Side-chain changes in an antibody Fv against Legionella FliJ

The target is the flagellar protein FliJ from Legionella: MNKTLIALMNKLSWQLNEVSQALQTITNEQANLQKTDAGLQKQLQKACATTTIIYPEQEISRLHFIMHKQQQSEHLKLEMKELEAQQAQLEERKIRLHTELKMLDRYQEKQQEKALANEISRQQNTIDEWVLQRKELA

The starting binder is an antibody Fv: VH: QITLKESGPTLVKPTQTLTLTCTFSGFSRSDVLYTDSWIRQPPGKALEWLASIDFLGDTTNNPSLKSRLTVTKDTSKNQVVLTMTNMDPVDTATYYCARSIIRYPKSGTFQIWGQGTLVTVSS VL: DIQMTQSPSSLSTSVGDRVTITCRASQDIDYKLAWYQQKPGKAPKLLIYAAKFLESGVASRFSGSGSGTDFTFTISSLQPEDVATYFCQQSYDTPYTFGQGTKLEIK

Here is the predicted structure of the unmutated complex.
């Protein structure tokens, strides 16, 4: 069994597990941000619908509140956009890692089959005299 | 709450290799998407980003120093290691490790810094 | 590499004054600019990210604005504890690059 191949497969498996955990974290954070956004939109809708303010200082306070909540909403929308981009990148990387592991696993299987065939050949060559032959992995 | 601490030699001779270790203590599992970086500051001069390593172990080096820099990560020891070859007196600087949370709009900014370690390169 | 040029290189002013520092990028970096404060012998502290958003725990007298190539950092009313070097950093592309800094002093 090739130690370099095993080390590479272990690294790729570790990376795949880390990507899967990161994707779960992104999904959880997306749900949290959607909940926060829904709350912000409700507060904005309520504040914008208030039209019977008579006193100037109350109107100034309402406009400051609206401006503050709009800034929070802008920040949250940018954050959501980044999470979507990161999710797309990590999903793509997950597919590549899975494909690479599958290819290496099949290569390892073929090397084990080749080594077994060589060992059987060595046994058959010495069953004239009762012994086996072995193959090496690259 | 995560804290970072740089450790390594404070005096290095020209042509020698510098090895610095950044050790993380404290932990927040919620910050899975991060990048750790090495940044230096020569006395009285601007900060210079050296290299970064992400949570998957992938590295990015400053092209001006690429052949001299190696960054590795040991997650079992909570350590990130910088190796810089062929040190020269112009490399005298305070060396910092820093963490960036890979999350828009904070990506590529450094939220958490170590205290820094002064490395002097002199014969 | 993206060059970051700060102005002024140093500034001496009085407590309570408004402080303005500018940063220019050699190419369009959209909103991807950060501002840091560094006191002597200390590590930098992130104040502002994405040109205009305050980092958690940062005083509201600090603000930032701008996009593209021209950015502005403002302290609305200077306090004694604000004596430090301030610098910008682009987070648009590697290598991440920093301005040369602005040393802020009190008269």
């Amino acid at each position: 069994m090739n130690k370099t191949l095993i080390a590479l497969m272990n690294k790729l498996s570790w990376q795949l597990n880390e990507v899967s955990q990161a994707l779960q974290t992104i999904t959880n954070e997306q749900a949290n941000l959607q909940k926060t956004d829904a709350g912000l939109q409700k507060q904005l809708q309520k504040a914008c619908a208030t039209t019977t303010i008579i006193y100037p200082e109350q109107e100034i306070s309402r406009l400051h509140f609206i401006m503050h909540k709009q800034q929070q909403s802008e920040h949250l929308k940018l954050e959501m956009k980044e999470l979507e981009a990161q999710q797309a990148q990590l999903e793509e990387r997950k597919i590549r890692l899975h494909t690479e592991l599958k290819m290496l696993d099949r290569y390892q299987e073929k090397q084990q089959e080749k080594a077994l065939a060589n060992e059987i050949s060595r046994q058959q060559n010495t069953i004239d005299e009762w012994v086996l032959q072995r193959k090496e992995l690259a | 709450q995560i804290t970072l601490k740089e450790s390594g030699p404070t005096l290095v001779k020209p042509t020698q290799t510098l090895t610095l270790t950044c050790t993380f203590s404290g932990f927040s599992r919620s910050d899975v998407l991060y990048t750790d970086s090495w940044i230096r500051q020569p006395p009285g001069k601007a900060l210079e980003w050296l290299a970064s390593i992400d949570f998957l172990g992938d590295t990015t080096n400053n092209p001006s120093l690429k052949s001299r820099l190696t960054v590795t990560k040991d997650t079992s020891k909570n350590q990130v290691v910088l190796t810089m070859t062929n040190m020269d007196p112009v490399d005298t600087a305070t060396y910092y490790c820093a963490r960036s949370i890979i999350r828009y709009p904070k990506s590529g900014t450094f939220q958490i810094w170590g205290q820094g370690t002064l490395v002097t390169v002199s014969s | 590499d993206i060059q970051m040029t700060q102005s002024p290189s140093s500034l001496s002013t009085s407590v309570g004054d408004r402080v303005t520092i500018t940063c220019r990028a050699s190419q369009d970096i959209d909103y991807k600019l950060a501002w840091y404060q560094q006191k002597p012998g200390k590590a930098p502290k992130l104040l502002i990210y994405a040109a205009k958003f305050l980092e958690s725990g940062v005083a509201s007298r600090f603000s930032g604005s701008g996009s593209g190539t021209d950015f502005t950092f403002t302290i609305s009313s200077l306090q004694p504890e604000d004596v430090a070097t301030y610098f910008c950093q682009q987070s648009y592309d590697t290598p991440y690059t920093f301005g040369q800094g602005t040393k802020l002093e009190i008269k």

The site is a helical surface rich in glutamate. The heavy-chain loops CDR-H1 and CDR-H2 lie along target residues Gln15 to Ile26 and reach target Arg93. CDR-H3 faces target Glu29 and the stretch from His75 to Gln86, while the light chain meets target Glu74, His75 and Leu78.

Numbering is sequential along each chain and follows no antibody scheme. All structures and shifts in binding described here are computed, not measured. Each variant is built on and compared with the current lead, initially the starting binder.

1. The heavy-chain V32T + F55K variant is predicted to bind about as strongly as the current lead. In CDR-H1, Val32 rests against target Thr25, whereas threonine finds no lasting partner. In CDR-H2, Lys55 trades phenylalanine's packing on target Ala22 for a salt bridge to Glu18. The new charge pair may offset the lost packing. Neither change is kept.

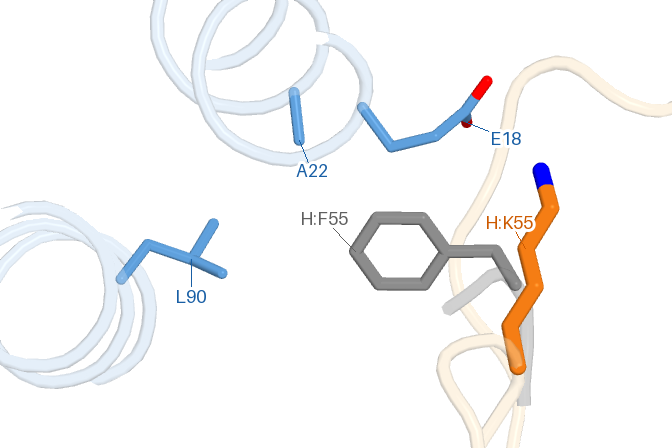
Heavy-chain F55K, with the old side chain in gray, the new one in orange, and target Glu18, Ala22 and Leu90 in blue. In every panel, a dashed line is a polar contact in that particular model; the text goes by what most predictions agree on, which may be fewer bonds.

2. For heavy-chain R29Q + light-chain Y49L, predicted binding moves neither clearly up nor down. Heavy-chain position 29 has no stable contact with either side chain. Light-chain Tyr49, a framework residue, hydrogen-bonds to target His75, which a leucine side chain cannot do. That bond seems dispensable, or else is offset by new heavy-chain packing on target Gln15 and Ala22. The lead stands.

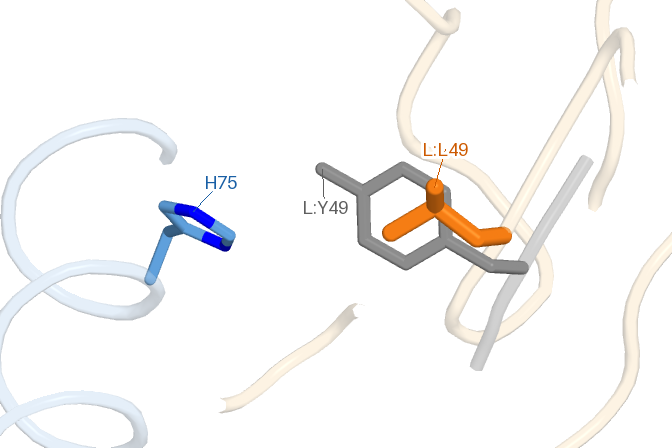
Light-chain Y49L beside target His75.

3. In this binder, heavy-chain I102T + light-chain Y49L does not appreciably alter computed binding. The bond to target His75 disappears again. In CDR-H3, Thr102 retains isoleucine's hydrogen bond to target Gln86, as suits a bond made by the backbone. Neither change is carried forward.

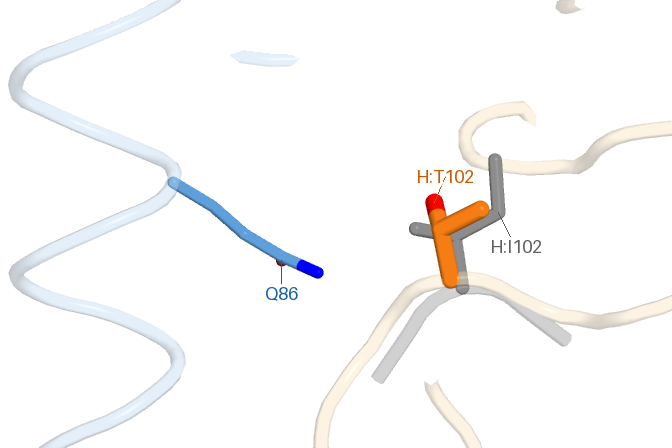
Heavy-chain I102T beside target Gln86.

4. Per the model, heavy-chain R29N + light-chain F53L probably impairs recognition of the target severely. No reliable pose emerges, so the new contacts are unknown. In the lead, which is retained, Phe53 of CDR-L2 lays its ring against target His75 and Leu78, while heavy-chain Arg29 has no regular partner. Loss of the ring is the likelier cause, though the pairing prevents certainty.

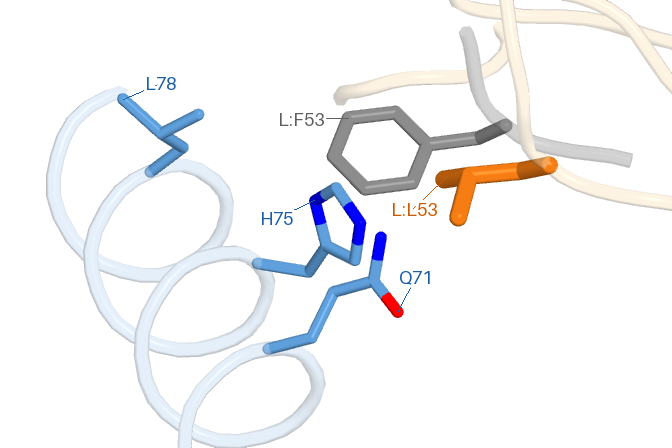
Light-chain F53L with target Gln71, His75 and Leu78.

5. The binder is altered by heavy-chain S30D + Y104H, and its modelled grip stays about as it was. Heavy-chain position 30 makes no persistent contact before or after. In CDR-H3, Tyr104 lies across target Leu78, Glu79 and Glu82, whereas the smaller histidine only grazes Glu79, Glu82 and Gln86. Full tyrosine packing therefore seems unnecessary here. The lead is unchanged.

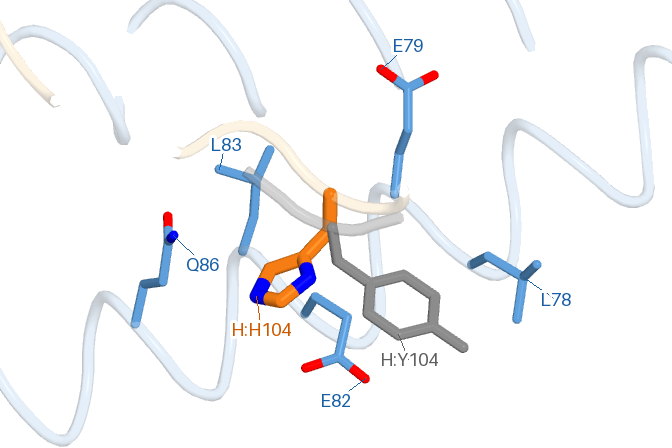
Heavy-chain Y104H with target Leu78, Glu79, Glu82 and Gln86.

6. With heavy-chain V32R + P105G, predicted binding improves relative to the current lead. Where valine touches target Thr25, the long, positive Arg32 forms a salt bridge to target Glu18, hydrogen-bonds to Gln21 and lies against Gln21 and Ala22. In CDR-H3, Gly105 gives up proline's packing on target His75 but gains a backbone hydrogen bond to Glu82, plausibly because removing proline frees an amide NH. Either change could be responsible, and both enter the lead.

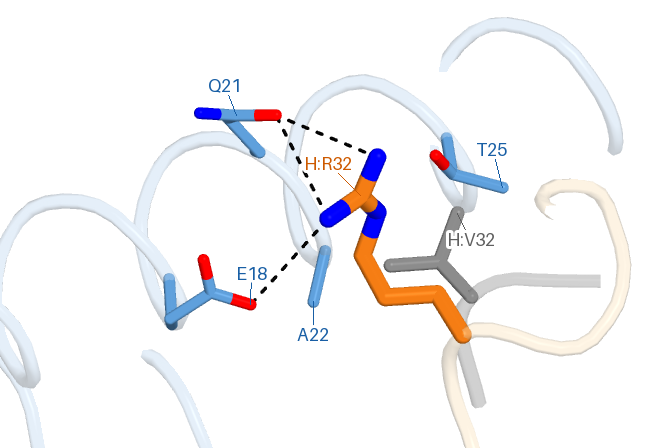
Heavy-chain V32R with target Glu18, Gln21, Ala22 and Thr25.

7. The heavy-chain Y104T + light-chain K52V variant is expected to bind far less strongly. In the current lead, heavy-chain Tyr104 leans on target Glu79, and Lys52 of CDR-L2 forms a salt bridge with target Glu74. Threonine has less reach and valine has no charge, so both contacts may suffer, but the variant cannot be placed with confidence. It is set aside.

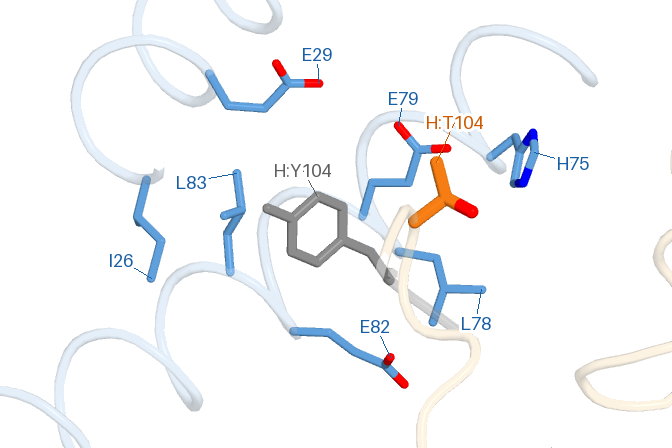
Heavy-chain Y104T laid onto the earlier design's pose, near target Glu29, Leu78, Glu79 and Glu82.

8. For heavy-chain Y104M + light-chain F53H, the predicted direction of binding is steeply downward. The changes affect heavy-chain packing on target Glu79 and light-chain packing on target His75 and Leu78, and no trustworthy pose shows what replaces them. Polar histidine may cover that leucine poorly, although methionine could share the blame. The lead stands.

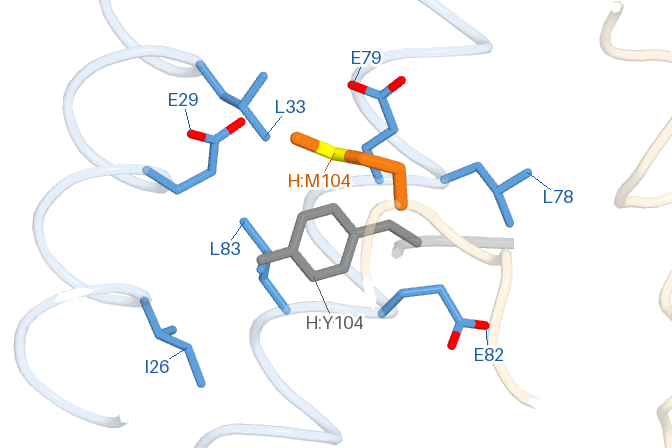
Heavy-chain Y104M with target Ile26, Glu29, Glu79 and Leu83.

9. In this binder, heavy-chain G105H + light-chain Y31L reduces computed binding. In place of glycine's backbone bond, heavy-chain His105 hydrogen-bonds to target Glu82 and the backbone of Leu78. However, Leu31 in CDR-L1 loses tyrosine's packing on target Leu78, and heavy-chain Arg32 loses its salt bridge. The added hydrogen bonds apparently fail to cover the losses, and neither change is kept.

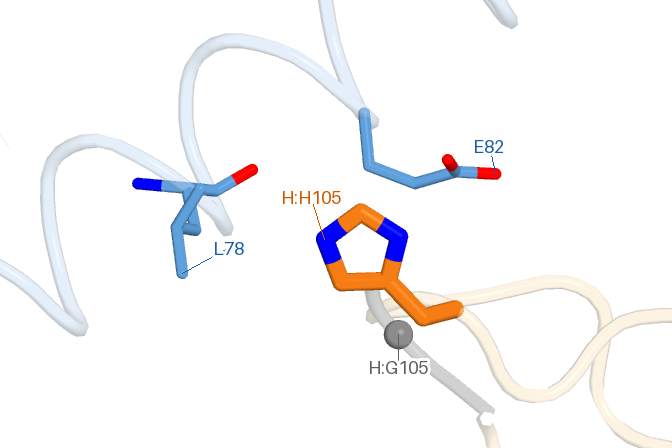
Heavy-chain G105H with target Leu78 and Glu82.

10. Per the model, heavy-chain R32S + light-chain Y49L probably leaves recognition of the target intact. The short serine only brushes target Gln21 and Ala22, without arginine's bridge to Glu18. The bonds from light-chain Tyr49 to target His75 and from heavy-chain Gly105 to target Glu82 also go. New packing by heavy-chain Leu33 and Phe55 may compensate, but the contacts do not fully explain this tolerance. The lead is retained.

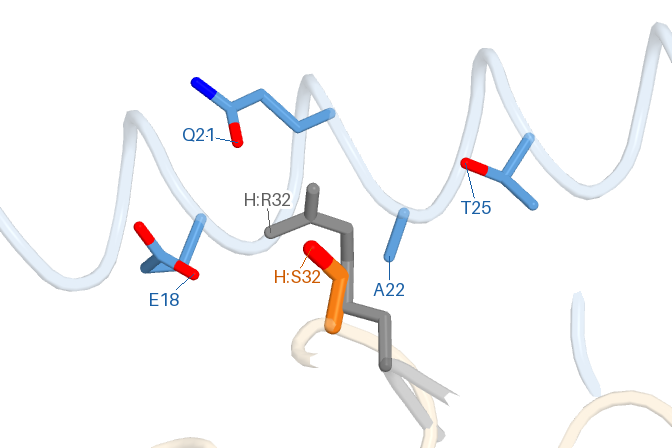
Heavy-chain R32S with target Glu18, Gln21, Ala22 and Thr25.

11. The binder is altered by heavy-chain F55R + L56Q, and its modelled grip is loosened. In CDR-H2, Arg55 exchanges packing on target Ala22 for a salt bridge to Glu18. Its neighbor Gln56 still touches target Val19, but its backbone bond moves from target Gln15 to Arg93. Since a similar exchange at position 55 is tolerated in variant 1, suspicion falls more on the loss of leucine. Both changes are dropped.

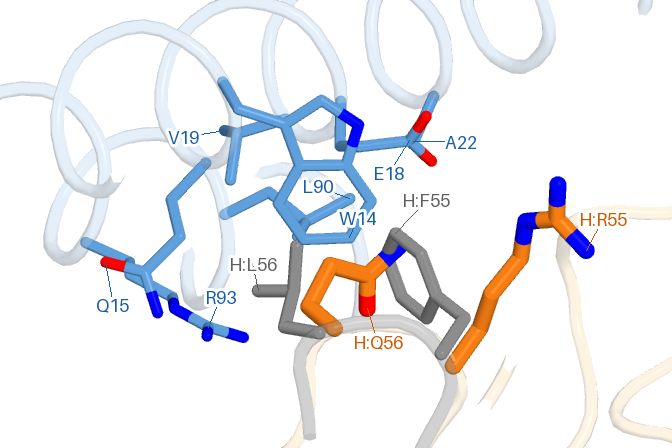
Heavy-chain F55R + L56Q with target Gln15, Glu18, Val19, Ala22 and Arg93.

12. With heavy-chain R32T + D58E, predicted binding persists at about the level of the current lead. In CDR-H2, Glu58 preserves aspartate's salt bridge to target Arg93 despite its extra length. Heavy-chain Thr32 keeps none of arginine's contacts, while heavy-chain Asp54 gains a bridge to target Arg93 and heavy-chain Phe55 packs more widely. Again the arginine at position 32 looks replaceable. The lead stays.

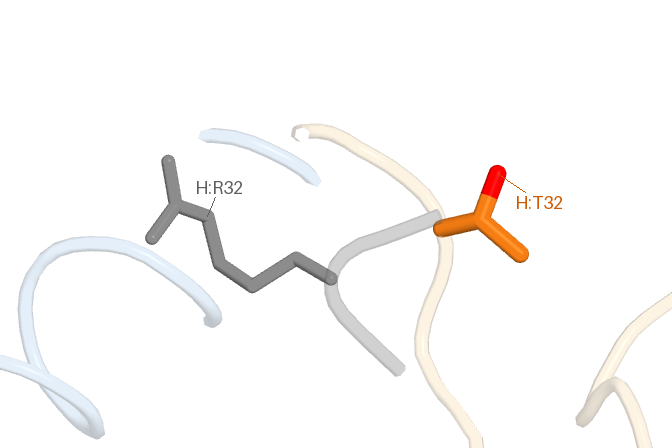
Heavy-chain R32T, with the old binder laid onto the new pose and no target residue near enough to draw.

13. The heavy-chain I102R + G105L variant is predicted to bind more strongly. In CDR-H3, Arg102 loses isoleucine's packing on target Gln86, while Leu105 replaces glycine's backbone bond with packing across target His75, Leu78 and Glu79. Light-chain Lys32 also gains a salt bridge to target Glu82. Leucine's nonpolar bulk is the more visible explanation, though added positive charge may also suit this acidic surface. Both changes join the lead.

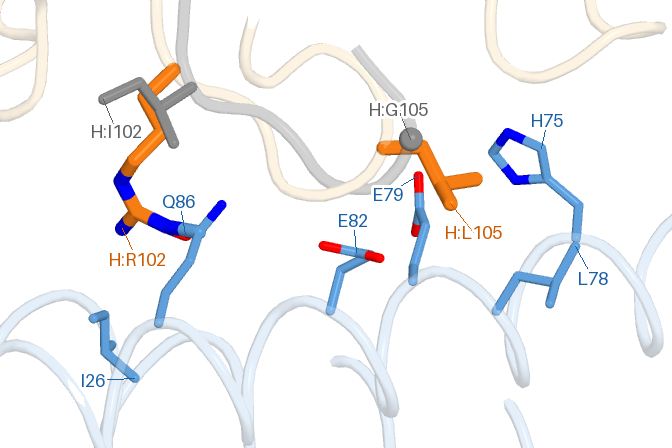
Heavy-chain I102R + G105L with target His75, Leu78, Glu79, Glu82 and Gln86.

14. For heavy-chain L56D + Y104Q, computed binding turns sharply downward. Heavy-chain Asp56 keeps the backbone bond to target Gln15 and gains a salt bridge to Arg93, but loses leucine's packing on Gln15 and Val19. Heavy-chain Gln104 scarcely reaches target Glu79, where tyrosine covers Glu79, Leu83 and Gln86. The pose also shifts. A new salt bridge seemingly cannot replace packing lost in two loops, and the lead stands.

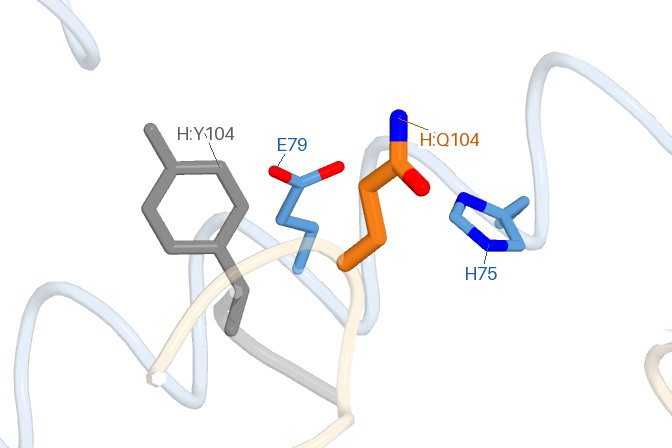
Heavy-chain Y104Q near target His75 and Glu79, with the old binder laid onto the new pose.

15. In this binder, light-chain Y31F + F53L reduces predicted binding. In the current lead, light-chain Tyr31 rests on target Leu78 and Glu82 and hydrogen-bonds to the latter; phenylalanine, lacking the hydroxyl, holds neither. Light-chain Leu53 keeps target His75 but loses Leu78. The light chain's polar bonds to target Glu74 and His75 vanish too, suggesting that these rings help seat their neighbors. Neither change is kept.

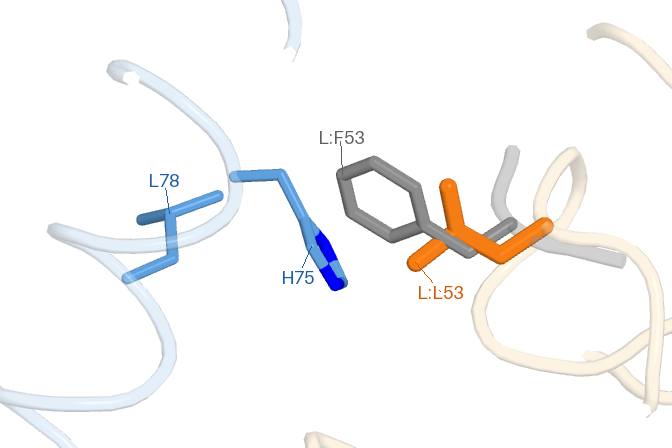
Light-chain F53L with target His75 and Leu78.

16. Per the model, heavy-chain G57E + Y104R probably enhances recognition of the target. Where glycine has no lasting contact, Glu57 of CDR-H2 forms a salt bridge with target Lys11 and lies against Trp14. Heavy-chain Arg104 gives up tyrosine's packing and only skims target His75, Glu79 and Glu82, though its charge may suit the glutamates. Heavy-chain Arg103 gains a bridge to target Glu29, while the light chain loses its polar bonds to target Glu82. The extended footprint is a plausible cause, but neither change is tested alone. Both are kept.

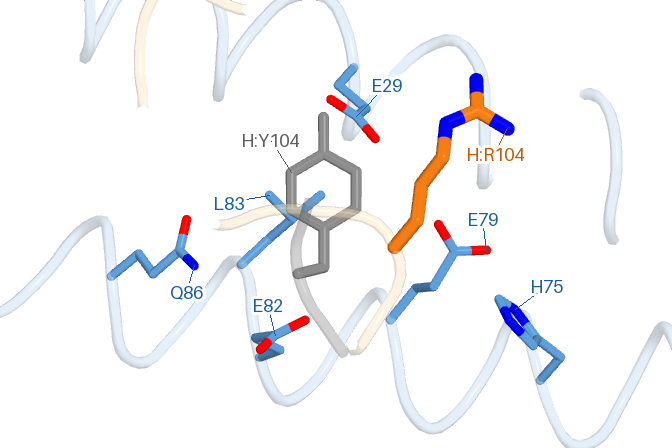
Heavy-chain Y104R with target Glu29, His75, Glu79, Glu82 and Gln86.

The best design overall is variant 16, which carries heavy-chain V32R + G57E + I102R + Y104R + P105L and the original light chain. It is predicted to bind far better than the start, with moderate confidence in the modelled interface.

Its sequence is: VH: QITLKESGPTLVKPTQTLTLTCTFSGFSRSDRLYTDSWIRQPPGKALEWLASIDFLEDTTNNPSLKSRLTVTKDTSKNQVVLTMTNMDPVDTATYYCARSIRRRLKSGTFQIWGQGTLVTVSS VL: DIQMTQSPSSLSTSVGDRVTITCRASQDIDYKLAWYQQKPGKAPKLLIYAAKFLESGVASRFSGSGSGTDFTFTISSLQPEDVATYFCQQSYDTPYTFGQGTKLEIK

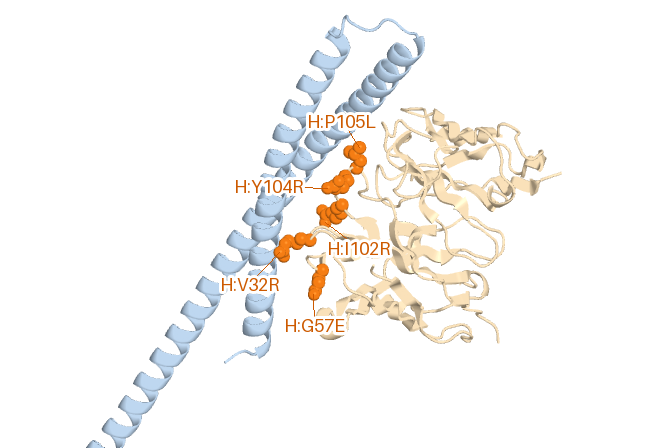
The final complex, with the target in pale blue, the binder in pale orange and the side chains that differ from the start as orange spheres.

What does this target want from a binder? Because the changes come in pairs, preferences at single positions are inferences. Around target His75 and Leu78, the predictions favor close packing: leucine at heavy-chain 105, tyrosine at light-chain 31 and phenylalanine at light-chain 53. Over target Val19, they favor leucine at heavy-chain 56.

Around this packing, they favor complementary charge. Acidic side chains at heavy-chain 57 and 58 meet target Lys11 and Arg93, while heavy-chain Arg103 and light-chain Lys52 meet target Glu29 and Glu74. Heavy-chain Arg32 suits target Glu18 but appears replaceable, and heavy-chain 102 and light-chain 49 also tolerate change. Heavy-chain 104 accommodates tyrosine, histidine or arginine; threonine, methionine and glutamine appear there only in variants predicted to be much weaker, each alongside another suspect change.

The predictions argue against replacing light-chain Tyr31 or Phe53, making heavy-chain 56 polar and, more tentatively, removing the charge of light-chain Lys52. Above all, they caution against giving up packing on target Val19 or Leu78 in return for another salt bridge or hydrogen bond.